Sequential replacements in a 66-residue minibinder against bacterial ribonuclease HII

The target was ribonuclease HII from Bacteria, possibly a single domain of it.

Target sequence: MKKEDPNLSLFSFLDEDIICGVDEAGRGPLAGPVFAAAVILDPMRPIDGLRDSKKLTEVKRDALAIEIKQYALSWSIAQCSEEEIDSLNILQATMLAMRRAIEGLHVVPTLALIDGNRCPVTSVRSEAIIKGDDKVQAISAASILAKTARDHALGLLHIQYPHYAFDQHKGYPTALHLERLREHGVSPVHRKSYAPVRALLGGVTPANKV

Starting binder sequence: MSEAERFLDALLEEVESAPNLSPSRRRELRQMIREIKERLRSGSDSPRVIRLFIAVAVSLFRRYAR

Here is the predicted structure of the unmutated complex.
């Protein structure tokens, strides 16, 4: 079979980008991983309600996550662990989670639209879209997938470490979370590089005698 | 016959003859290409949507046929 079929040589005339939307969840929490998602939507299987995702109840958001997974052309969810966050820092761990999400898509995108003001380092051409989850449906879908996946993971952590009420605050530094930290100490899933957690561990730094 | 339909016919021919495709991936690509052709013939989809689906089919074929 000839590999130079004249019709296949015309592939260079494909001018439509395969666009994924990318967003993260969980930069602010004191515990648990940071998540990211990438989504390529199907224009022939539209999903209602994506642009209102910020105001959704947990039940409605979970229902939309199911629809996204069913009707998207491709989607991927990735994370960086608490240990990776502590080793890198939250900005770089978030960028790595986004890269992992993009690379996990089974359909290779030609353009990634990233929520916010910074792009991950990846082989895929990327553009940052400030408030992209309000402006781009694929970013809104990624936001929903990242948040629902992270909320579920914190629910599982609550089962494993029930003293901290992770099912309520999802690891965020609420008054309840900080109270439980004072009462029970730091767990293995707390981000030790974050100030409230580091303070309970004694704030150890490498030192030339302070 | 449109240029897009000729392209899809050629792509389907390559999919059917490709030695490095699993049977399930060959069926997936065949079905995808057939659906694009049906939508193209119906005329109800915008040219942009058709181009997007063609681009997706080509991307998957290149990945699957490595």
């Amino acid at each position: 079979m000839k590999k130079e079929d004249p019709n296949l040589s015309l592939f260079s005339f494909l001018d439509e980008d395969i666009i994924c939307g990318v967003d993260e969840a969980g930069r602010g929490p004191l515990a648990g991983p940071v998540f990211a998602a990438a989504v390529i939507l199907d224009p022939m299987r539209p999903i209602d309600g994506l642009r209102d995702s910020k105001k959704l109840t947990e039940v409605k958001r979970d229902a939309l996550a199911i629809e996204i997974k069913q009707y998207a052309l491709s989607w991927s969810i990735a994370q960086c662990s608490e240990e990776e966050i502590d080793s890198l820092n939250i900005l770089q761990a978030t960028m790595l989670a986004m890269r992992r999400a993009i690379e996990g898509l089974h359909v290779v995108p030609t353009l990634a639209l990233i929520d916010g003001n910074r792009c991950p380092v990846t082989s895929v051409r990327s553009e940052a879209i400030i408030k992209g989850d309000d402006k781009v449906q694929a970013i809104s879908a990624a936001s929903i997938l990242a948040k629902t996946a992270r909320d579920h993971a914190l629910g599982l952590l609550h089962i494993q470490y029930p003293h901290y009420a992770f099912d309520q605050h999802k690891g965020y530094p609420t008054a309840l979370h900080l109270e439980r930290l004072r009462e029970h100490g730091v767990s293995p899933v707390h981000r030790k590089s974050y100030a409230p957690v580091r303070a309970l561990l004694g704030g150890v730094t490498p030192a030339n005698k302070v | 016959m449109s240029e897009a339909e000729r392209f899809l016919d050629a792509l389907l021919e390559e999919v059917e003859s490709a030695p490095n495709l699993s049977p399930s991936r060959r069926r997936e690509l065949r079905q995808m290409i057939r659906e694009i052709k049906e939508r193209l013939r119906s005329g109800s989809d915008s040219p942009r949507v058709i181009r997007l689906f063609i681009a997706v089919a080509v991307s998957l074929f290149r990945r699957y046929a490595r």

Every structure and every binding effect reported here was computed; none was measured.

Trial 1. Consider E to R at position 14 and A to M at position 55. Relative to the running best, here the starting design, the predicted affinity of this binder for the target was lowered, and the start was retained. In helix 3, A55 had rested against target I18, while E14 in helix 1 had no steady partner. The variant's modelled placement was too uncertain to read new contacts. Methionine is much larger than alanine and may have crowded the site near I18, though the two replacements were not separated.

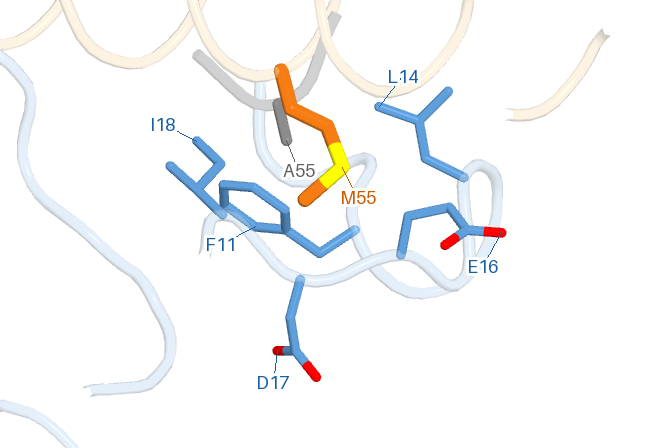
A to M at position 55, with the old side chain in gray, the new one in orange and target residues F11, L14, E16, D17 and I18 in blue. These views use one predicted model apiece and draw its polar contacts as dashes; a bond that most other predictions lack is treated as absent in the text.

Trial 2. The binder with R to E at position 39, F to V at position 53 and I to L at position 54 was predicted to underperform the running best, which stayed unchanged. Before, R39 in helix 2 touched target M44, F53 in helix 3 covered target D42, P43, M44 and L73, and I54 met target L14. No reliable arrangement emerged afterwards. Glutamate is shorter than arginine and offers less nonpolar length to M44, which may have contributed; the trial cannot apportion the loss.

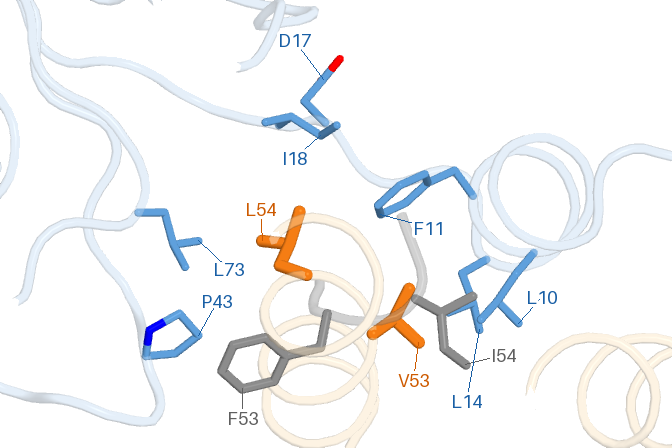
F to V at position 53 and I to L at position 54, with target residues L10, F11, L14, D17, I18, P43 and L73.

Trial 3. Under F to K at position 7, E to K at position 14, R to L at position 51 and L to K at position 52, modelled affinity for the target went down, and the starting design was kept. F7 had lain against target L10 and F11, R51 had formed a salt bridge with target E16, and L52 had sat on target I18 and P43. E14 had no steady contact. The new contacts could not be trusted. Leucine cannot pair with E16, and lysine at position 52 brings charge to a nonpolar patch; either could have hurt.

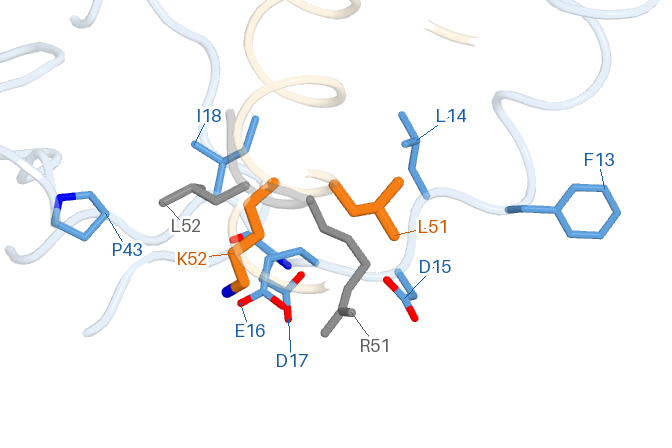
R to L at position 51 and L to K at position 52, laid onto the earlier design's pose, with target residues F13, L14, D15, E16, D17, I18 and P43.

Trial 4. Consider R to Y at position 39, made alone. Relative to the running best, the predicted affinity of this binder for the target was raised, and the variant became the new running best. The residue sits in helix 2 and faced target M44 both before and after. Because this was the only replacement, the gain belongs to it. A likely reason is that tyrosine's uncharged aromatic ring suits the nonpolar methionine better than arginine's charged chain.

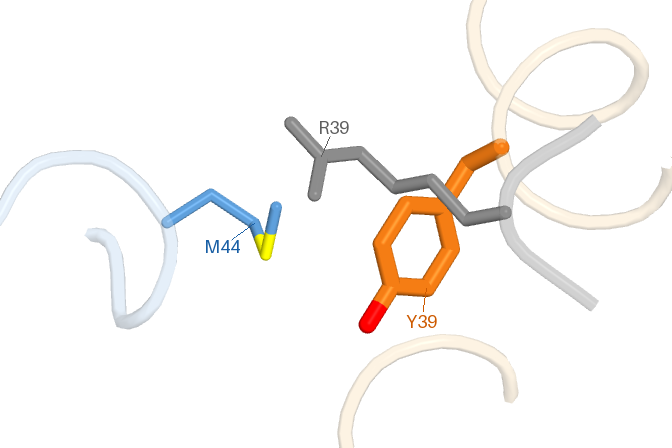
R to Y at position 39, with target residue M44.

Trial 5. The binder with E to R at position 3 and A to T at position 4 was predicted to underperform the running best, so the Y39 design was kept. Both positions lie near the start of helix 1. E3 had made only slight contact with target L10 and F13, whereas A4 had rested on target F13. The model did not settle on a dependable placement. Threonine is larger and more polar than alanine, which may suit F13 poorly, but the effect of R3 was not isolated.

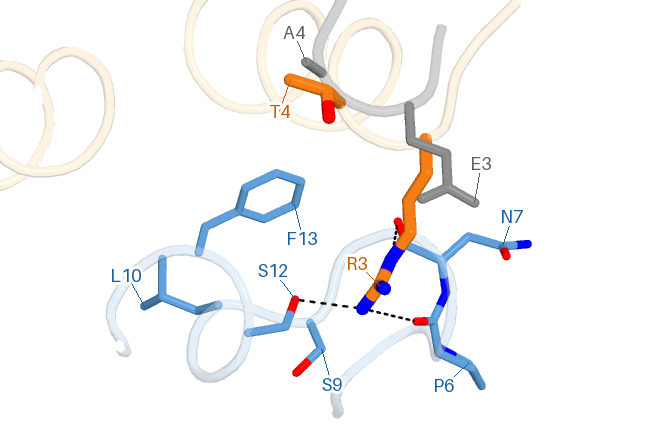
E to R at position 3 and A to T at position 4, with target residues P6, N7, S9, L10, S12 and F13.

Trial 6. Under Y to R at position 39, R to L at position 51, R to K at position 63 and Y to Q at position 64, predicted affinity for the target went down by a large margin, and the running best was unchanged. Y39 had covered target M44; R51 had touched target F13 and paired with target E16; R63 had hydrogen-bonded to the backbone of target L105 and H106; Y64 had grazed H106. The new interface could not be resolved. Loss of the charge opposite E16 is one plausible cause among four replacements.

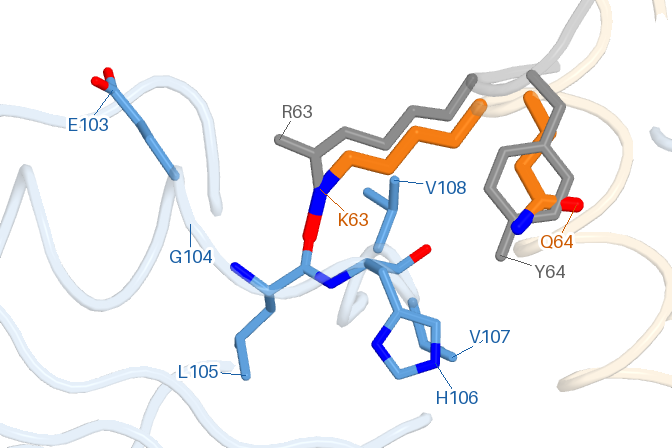
R to K at position 63 and Y to Q at position 64, with target residues E103, G104, L105, H106, V107 and V108.

Trial 7. Consider E to R at position 35, L to F at position 52, F to L at position 53 and V to L at position 58. Relative to the running best, the computed affinity of this binder for the target was raised, and all four replacements were carried forward. R35 in helix 2 gained contact with target M44, although it lay near the like-charged target R45. F52 kept target I18 and P43 and added L73. L53 kept P43 and M44 but gave up D42 and L73, and L58 met target L14 only lightly. Nonpolar contact was rearranged as much as added, so no single replacement can be credited.

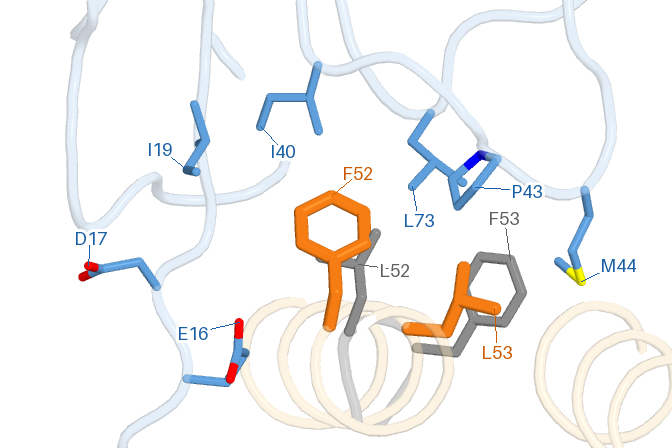
L to F at position 52 and F to L at position 53, with target residues E16, D17, I19, I40, P43, M44 and L73.

Trial 8. The binder with E to R at position 3 and M to F at position 32 was predicted to outbind the running best and replaced it. R3 in helix 1 kept contact with target N7 and added F11. In helix 2, M32 had only brushed target L73, while F32 lay against both M44 and L73. The larger aromatic side chain probably filled this nonpolar area better, but the share due to R3 is unknown.

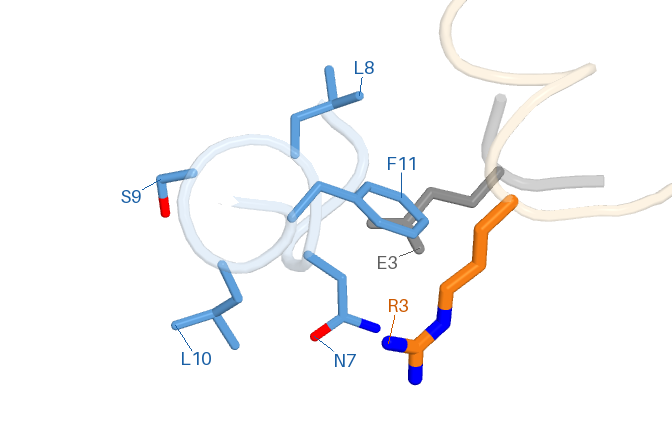
E to R at position 3, with target residues N7, L8, S9, L10 and F11.

Trial 9. Under E to R at position 13, F to L at position 52 and L to V at position 53, predicted affinity for the target held steady, and the earlier design remained the running best. R13 in helix 1 formed a salt bridge with target D5. L52 retained target I18 and P43 but lost I40 and L73, while V53 still covered P43 and M44. R35 also let go of M44. The new charge pair may have offset the reduced nonpolar contact.

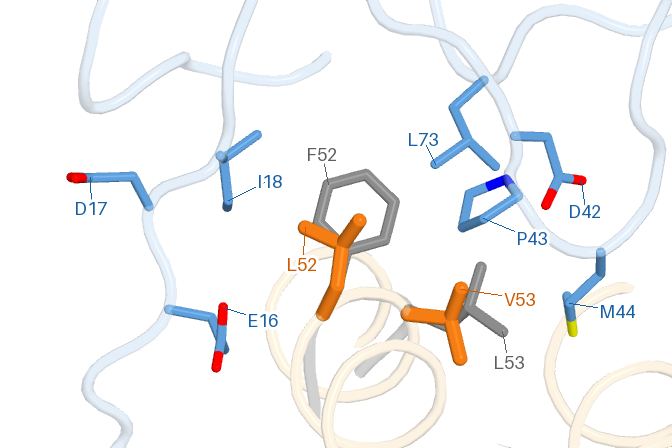
F to L at position 52 and L to V at position 53, with target residues E16, D17, I18, D42, P43, M44 and L73.

Trial 10. Consider F to W at position 32, Y to K at position 39 and R to Q at position 62. Relative to the running best, the modelled affinity of this binder for the target was greatly lowered, and the variant was set aside. F32 had covered target M44 and L73, Y39 had also lain on M44, and R62 in helix 3 had only grazed target L14. No trustworthy contacts could be assigned to the variant. Lysine puts a charge where an aromatic ring had met methionine, a plausible but unisolated cause.

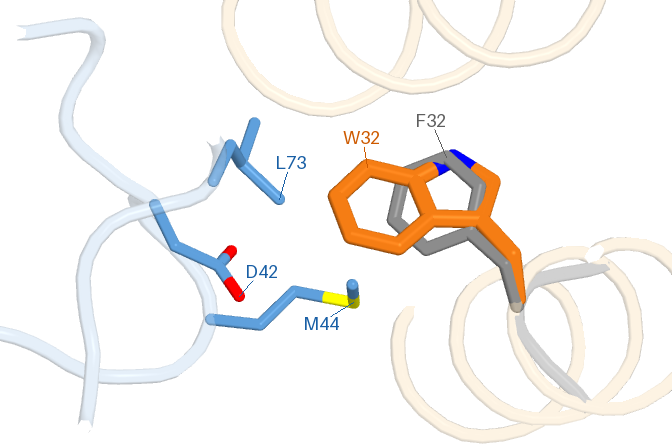
F to W at position 32, laid onto the earlier design's pose, with target residues D42, M44 and L73.

Trial 11. The binder with E to K at position 28 and R to D at position 35 was predicted to match the running best, which was retained. Both positions are in helix 2. E28 had brushed target H106, and K28 had no steady contact. R35 had paired with target D42 near the like-charged R45; D35 instead paired with R45, and both residues touched M44. Exchanging one charge pair for another may explain the level result.

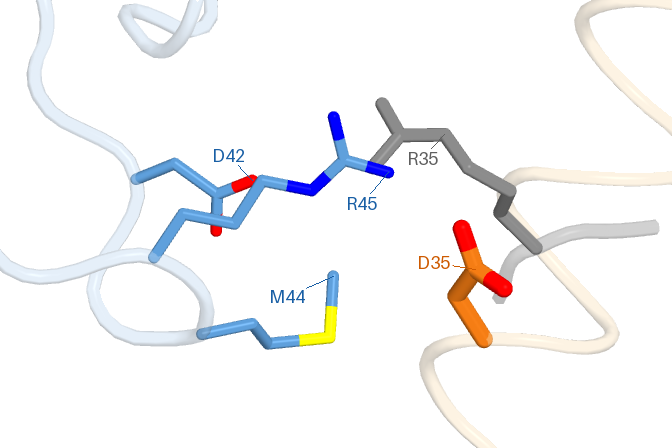
R to D at position 35, with target residues D42, M44 and R45.

Trial 12. Under F to Y at position 7, E to N at position 14 and V to I at position 56, predicted affinity for the target went down, and the running best stayed in place. In helix 1, F7 had met target L8 and F13; Y7 turned up against L10 and F11. E14 and N14 both made only faint contacts. In helix 3, I56 kept the same partners as V56: target I18, L73 and V107. F52 lost L73, but R48 gained contact with E16. These contacts do not clearly explain the loss.

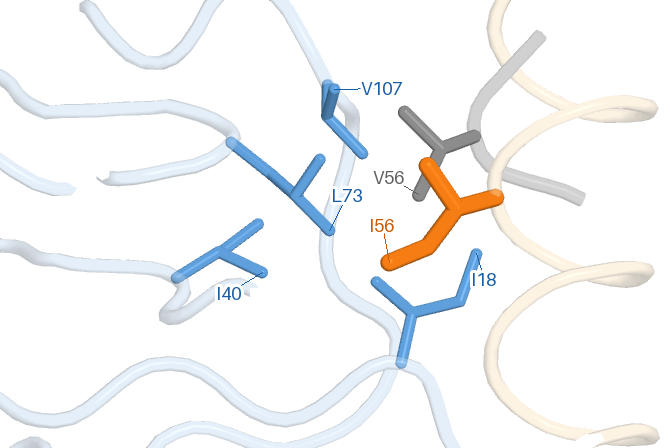
V to I at position 56, with target residues I18, I40, L73 and V107.

Trial 13. Consider R to K at position 3 and R to M at position 63. Relative to the running best, the predicted affinity of this binder for the target was neither raised nor lowered, and the running best was kept. R3 had touched target N7 and F11; K3 had no steady partner. R63 in helix 3 had hydrogen-bonded to the backbone of target L105 and H106, whereas M63 only skimmed H106 and V108. The lost contacts may therefore have contributed little to the prediction.

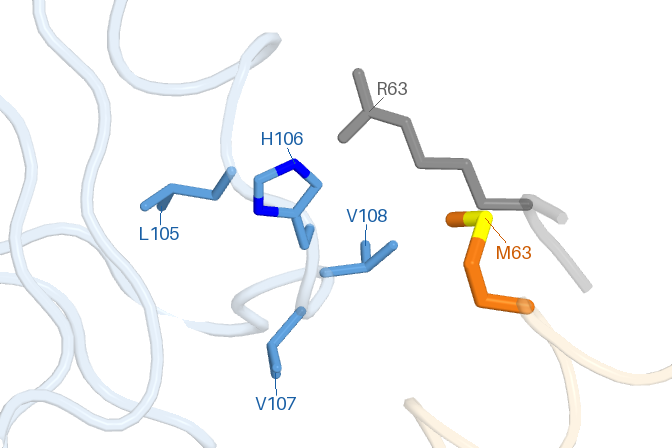
R to M at position 63, with target residues L105, H106, V107 and V108.

Trial 14. The binder with F to A at position 7, D to A at position 45 and I to L at position 54 was predicted to outbind the running best and took its place. A7 met target F11 and F13, where F7 had met L8 and F13. L54 kept F13 and added L14. Position 45, in the loop before helix 3, had no steady target contact either way. R3, R48 and R51 gained contacts with F13, E16 and L14 respectively. The smaller side chain at position 7 may have allowed a closer fit, though the three replacements were not separated.

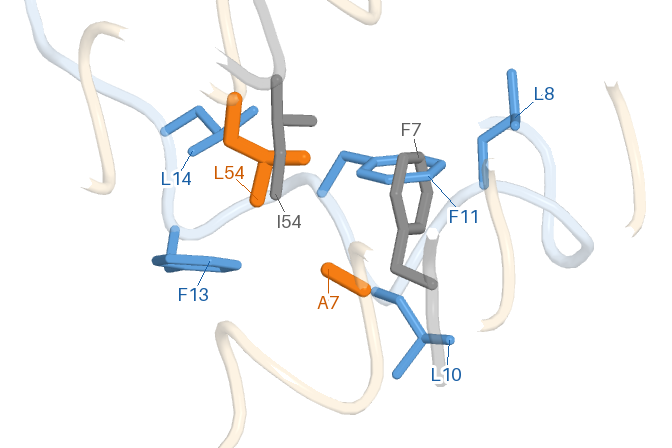
F to A at position 7 and I to L at position 54, with target residues L8, L10, F11, F13 and L14.

Trial 15. Under R to Q at position 3, A to V at position 7 and L to F at position 58, modelled affinity for the target held steady, and the A7 design remained the running best. Q3 exchanged target F13 for a hydrogen bond with S9. V7 touched L10 and F13, and F58 moved from F11 to F13 and L14. Meanwhile, R51 lost its salt bridge with target D15, and R48 lost its packing against E16. Gains and losses may have balanced.

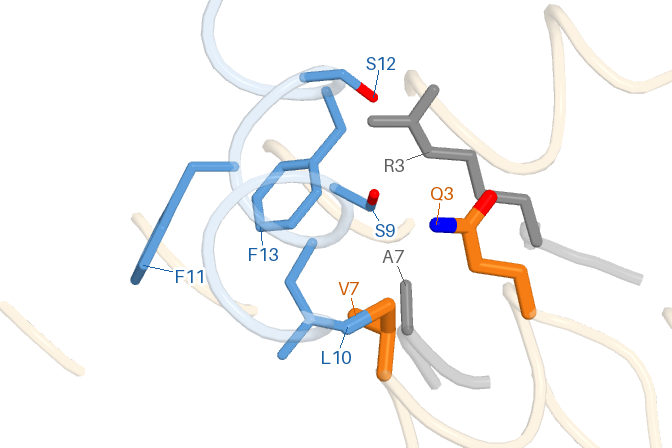
R to Q at position 3 and A to V at position 7, with target residues S9, L10, F11, S12 and F13.

Trial 16. Consider V to A at position 49 and R to K at position 63. Relative to the running best, the predicted affinity of this binder for the target was raised, and both replacements were carried forward. In helix 3, A49 still touched target P43 despite its smaller size. K63 kept a hydrogen bond to the backbone of target H106 but not the one to L105. R51 lost its salt bridge with D15. The contacts, if anything reduced, do not explain the gain.

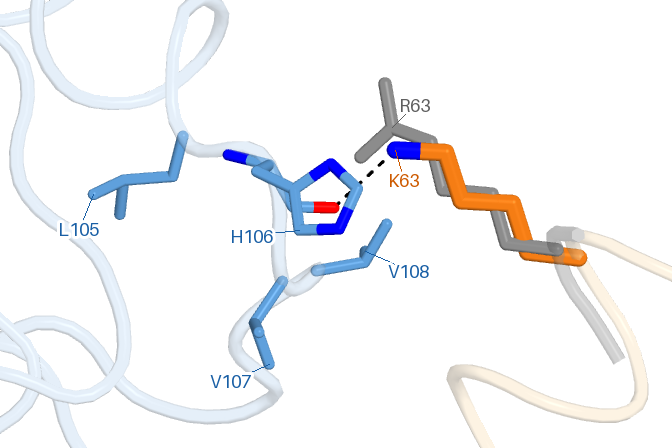
R to K at position 63, with target residues L105, H106, V107 and V108.

Trial 17. The binder with I to A at position 36 and L to E at position 53 was predicted to underperform the running best by a large margin, and the previous design was retained. I36 in helix 2 had lain on target M44; A36 reached nothing steadily. L53 had covered target P43 and M44, while E53 kept only M44 and came near the like-charged D42. F32 and R35 also left M44. Lost nonpolar contact and charge repulsion are both likely contributors.

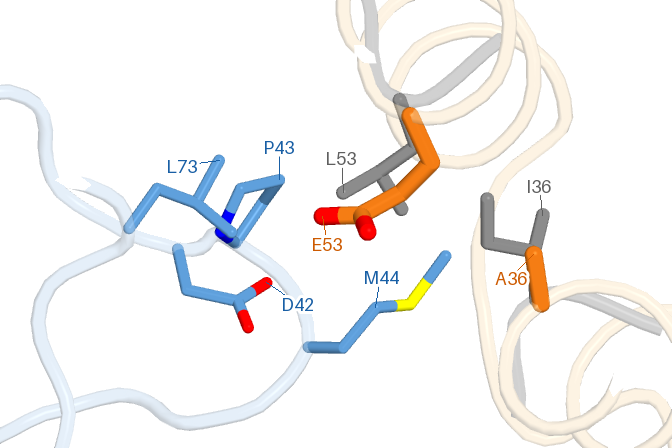
L to E at position 53 and I to A at position 36, with target residues D42, P43, M44 and L73.

The overall best was the design from trial 16, predicted to bind far better than the start.

Final binder sequence: MSRAERALDALLEEVESAPNLSPSRRRELRQFIRRIKEYLRSGSASPRAIRFLLAVALSLFRKYAR

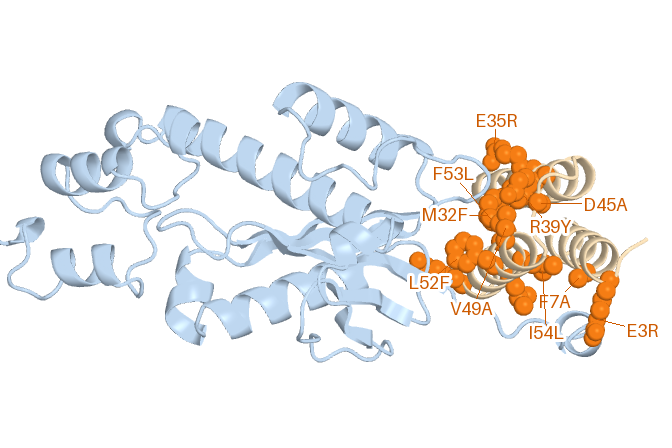
The whole final complex, with the target in pale blue, the binder in pale orange and the side chains that differ from the start as orange spheres.

For this target, the predictions favor a nonpolar core from helices 2 and 3. Target M44 is met by F32, I36, Y39 and L53. Tyrosine at position 39 has the firmest support, having been tested alone; the variants with R, K or E there fared worse, always alongside other changes. F52, L53 and V56 cover target I18, P43 and L73. Positions 52 and 53 tolerated other nonpolar side chains in some combinations, but variants placing lysine at 52 or glutamate at 53 fared worse.

Arginine at positions 48 and 51 suits the acidic target E16, and both trials that put leucine at position 51 ended lower, though never in isolation. Small residues appear suitable at positions 7, 49 and 55, where A7 and A49 arrived in improved combinations and methionine at 55 came with a loss. Positions 3, 35 and 63 look more permissive, since quite different side chains there gave level predictions. The predictions advise against charge on the nonpolar patch, acid near target D42 and loss of nonpolar bulk facing M44.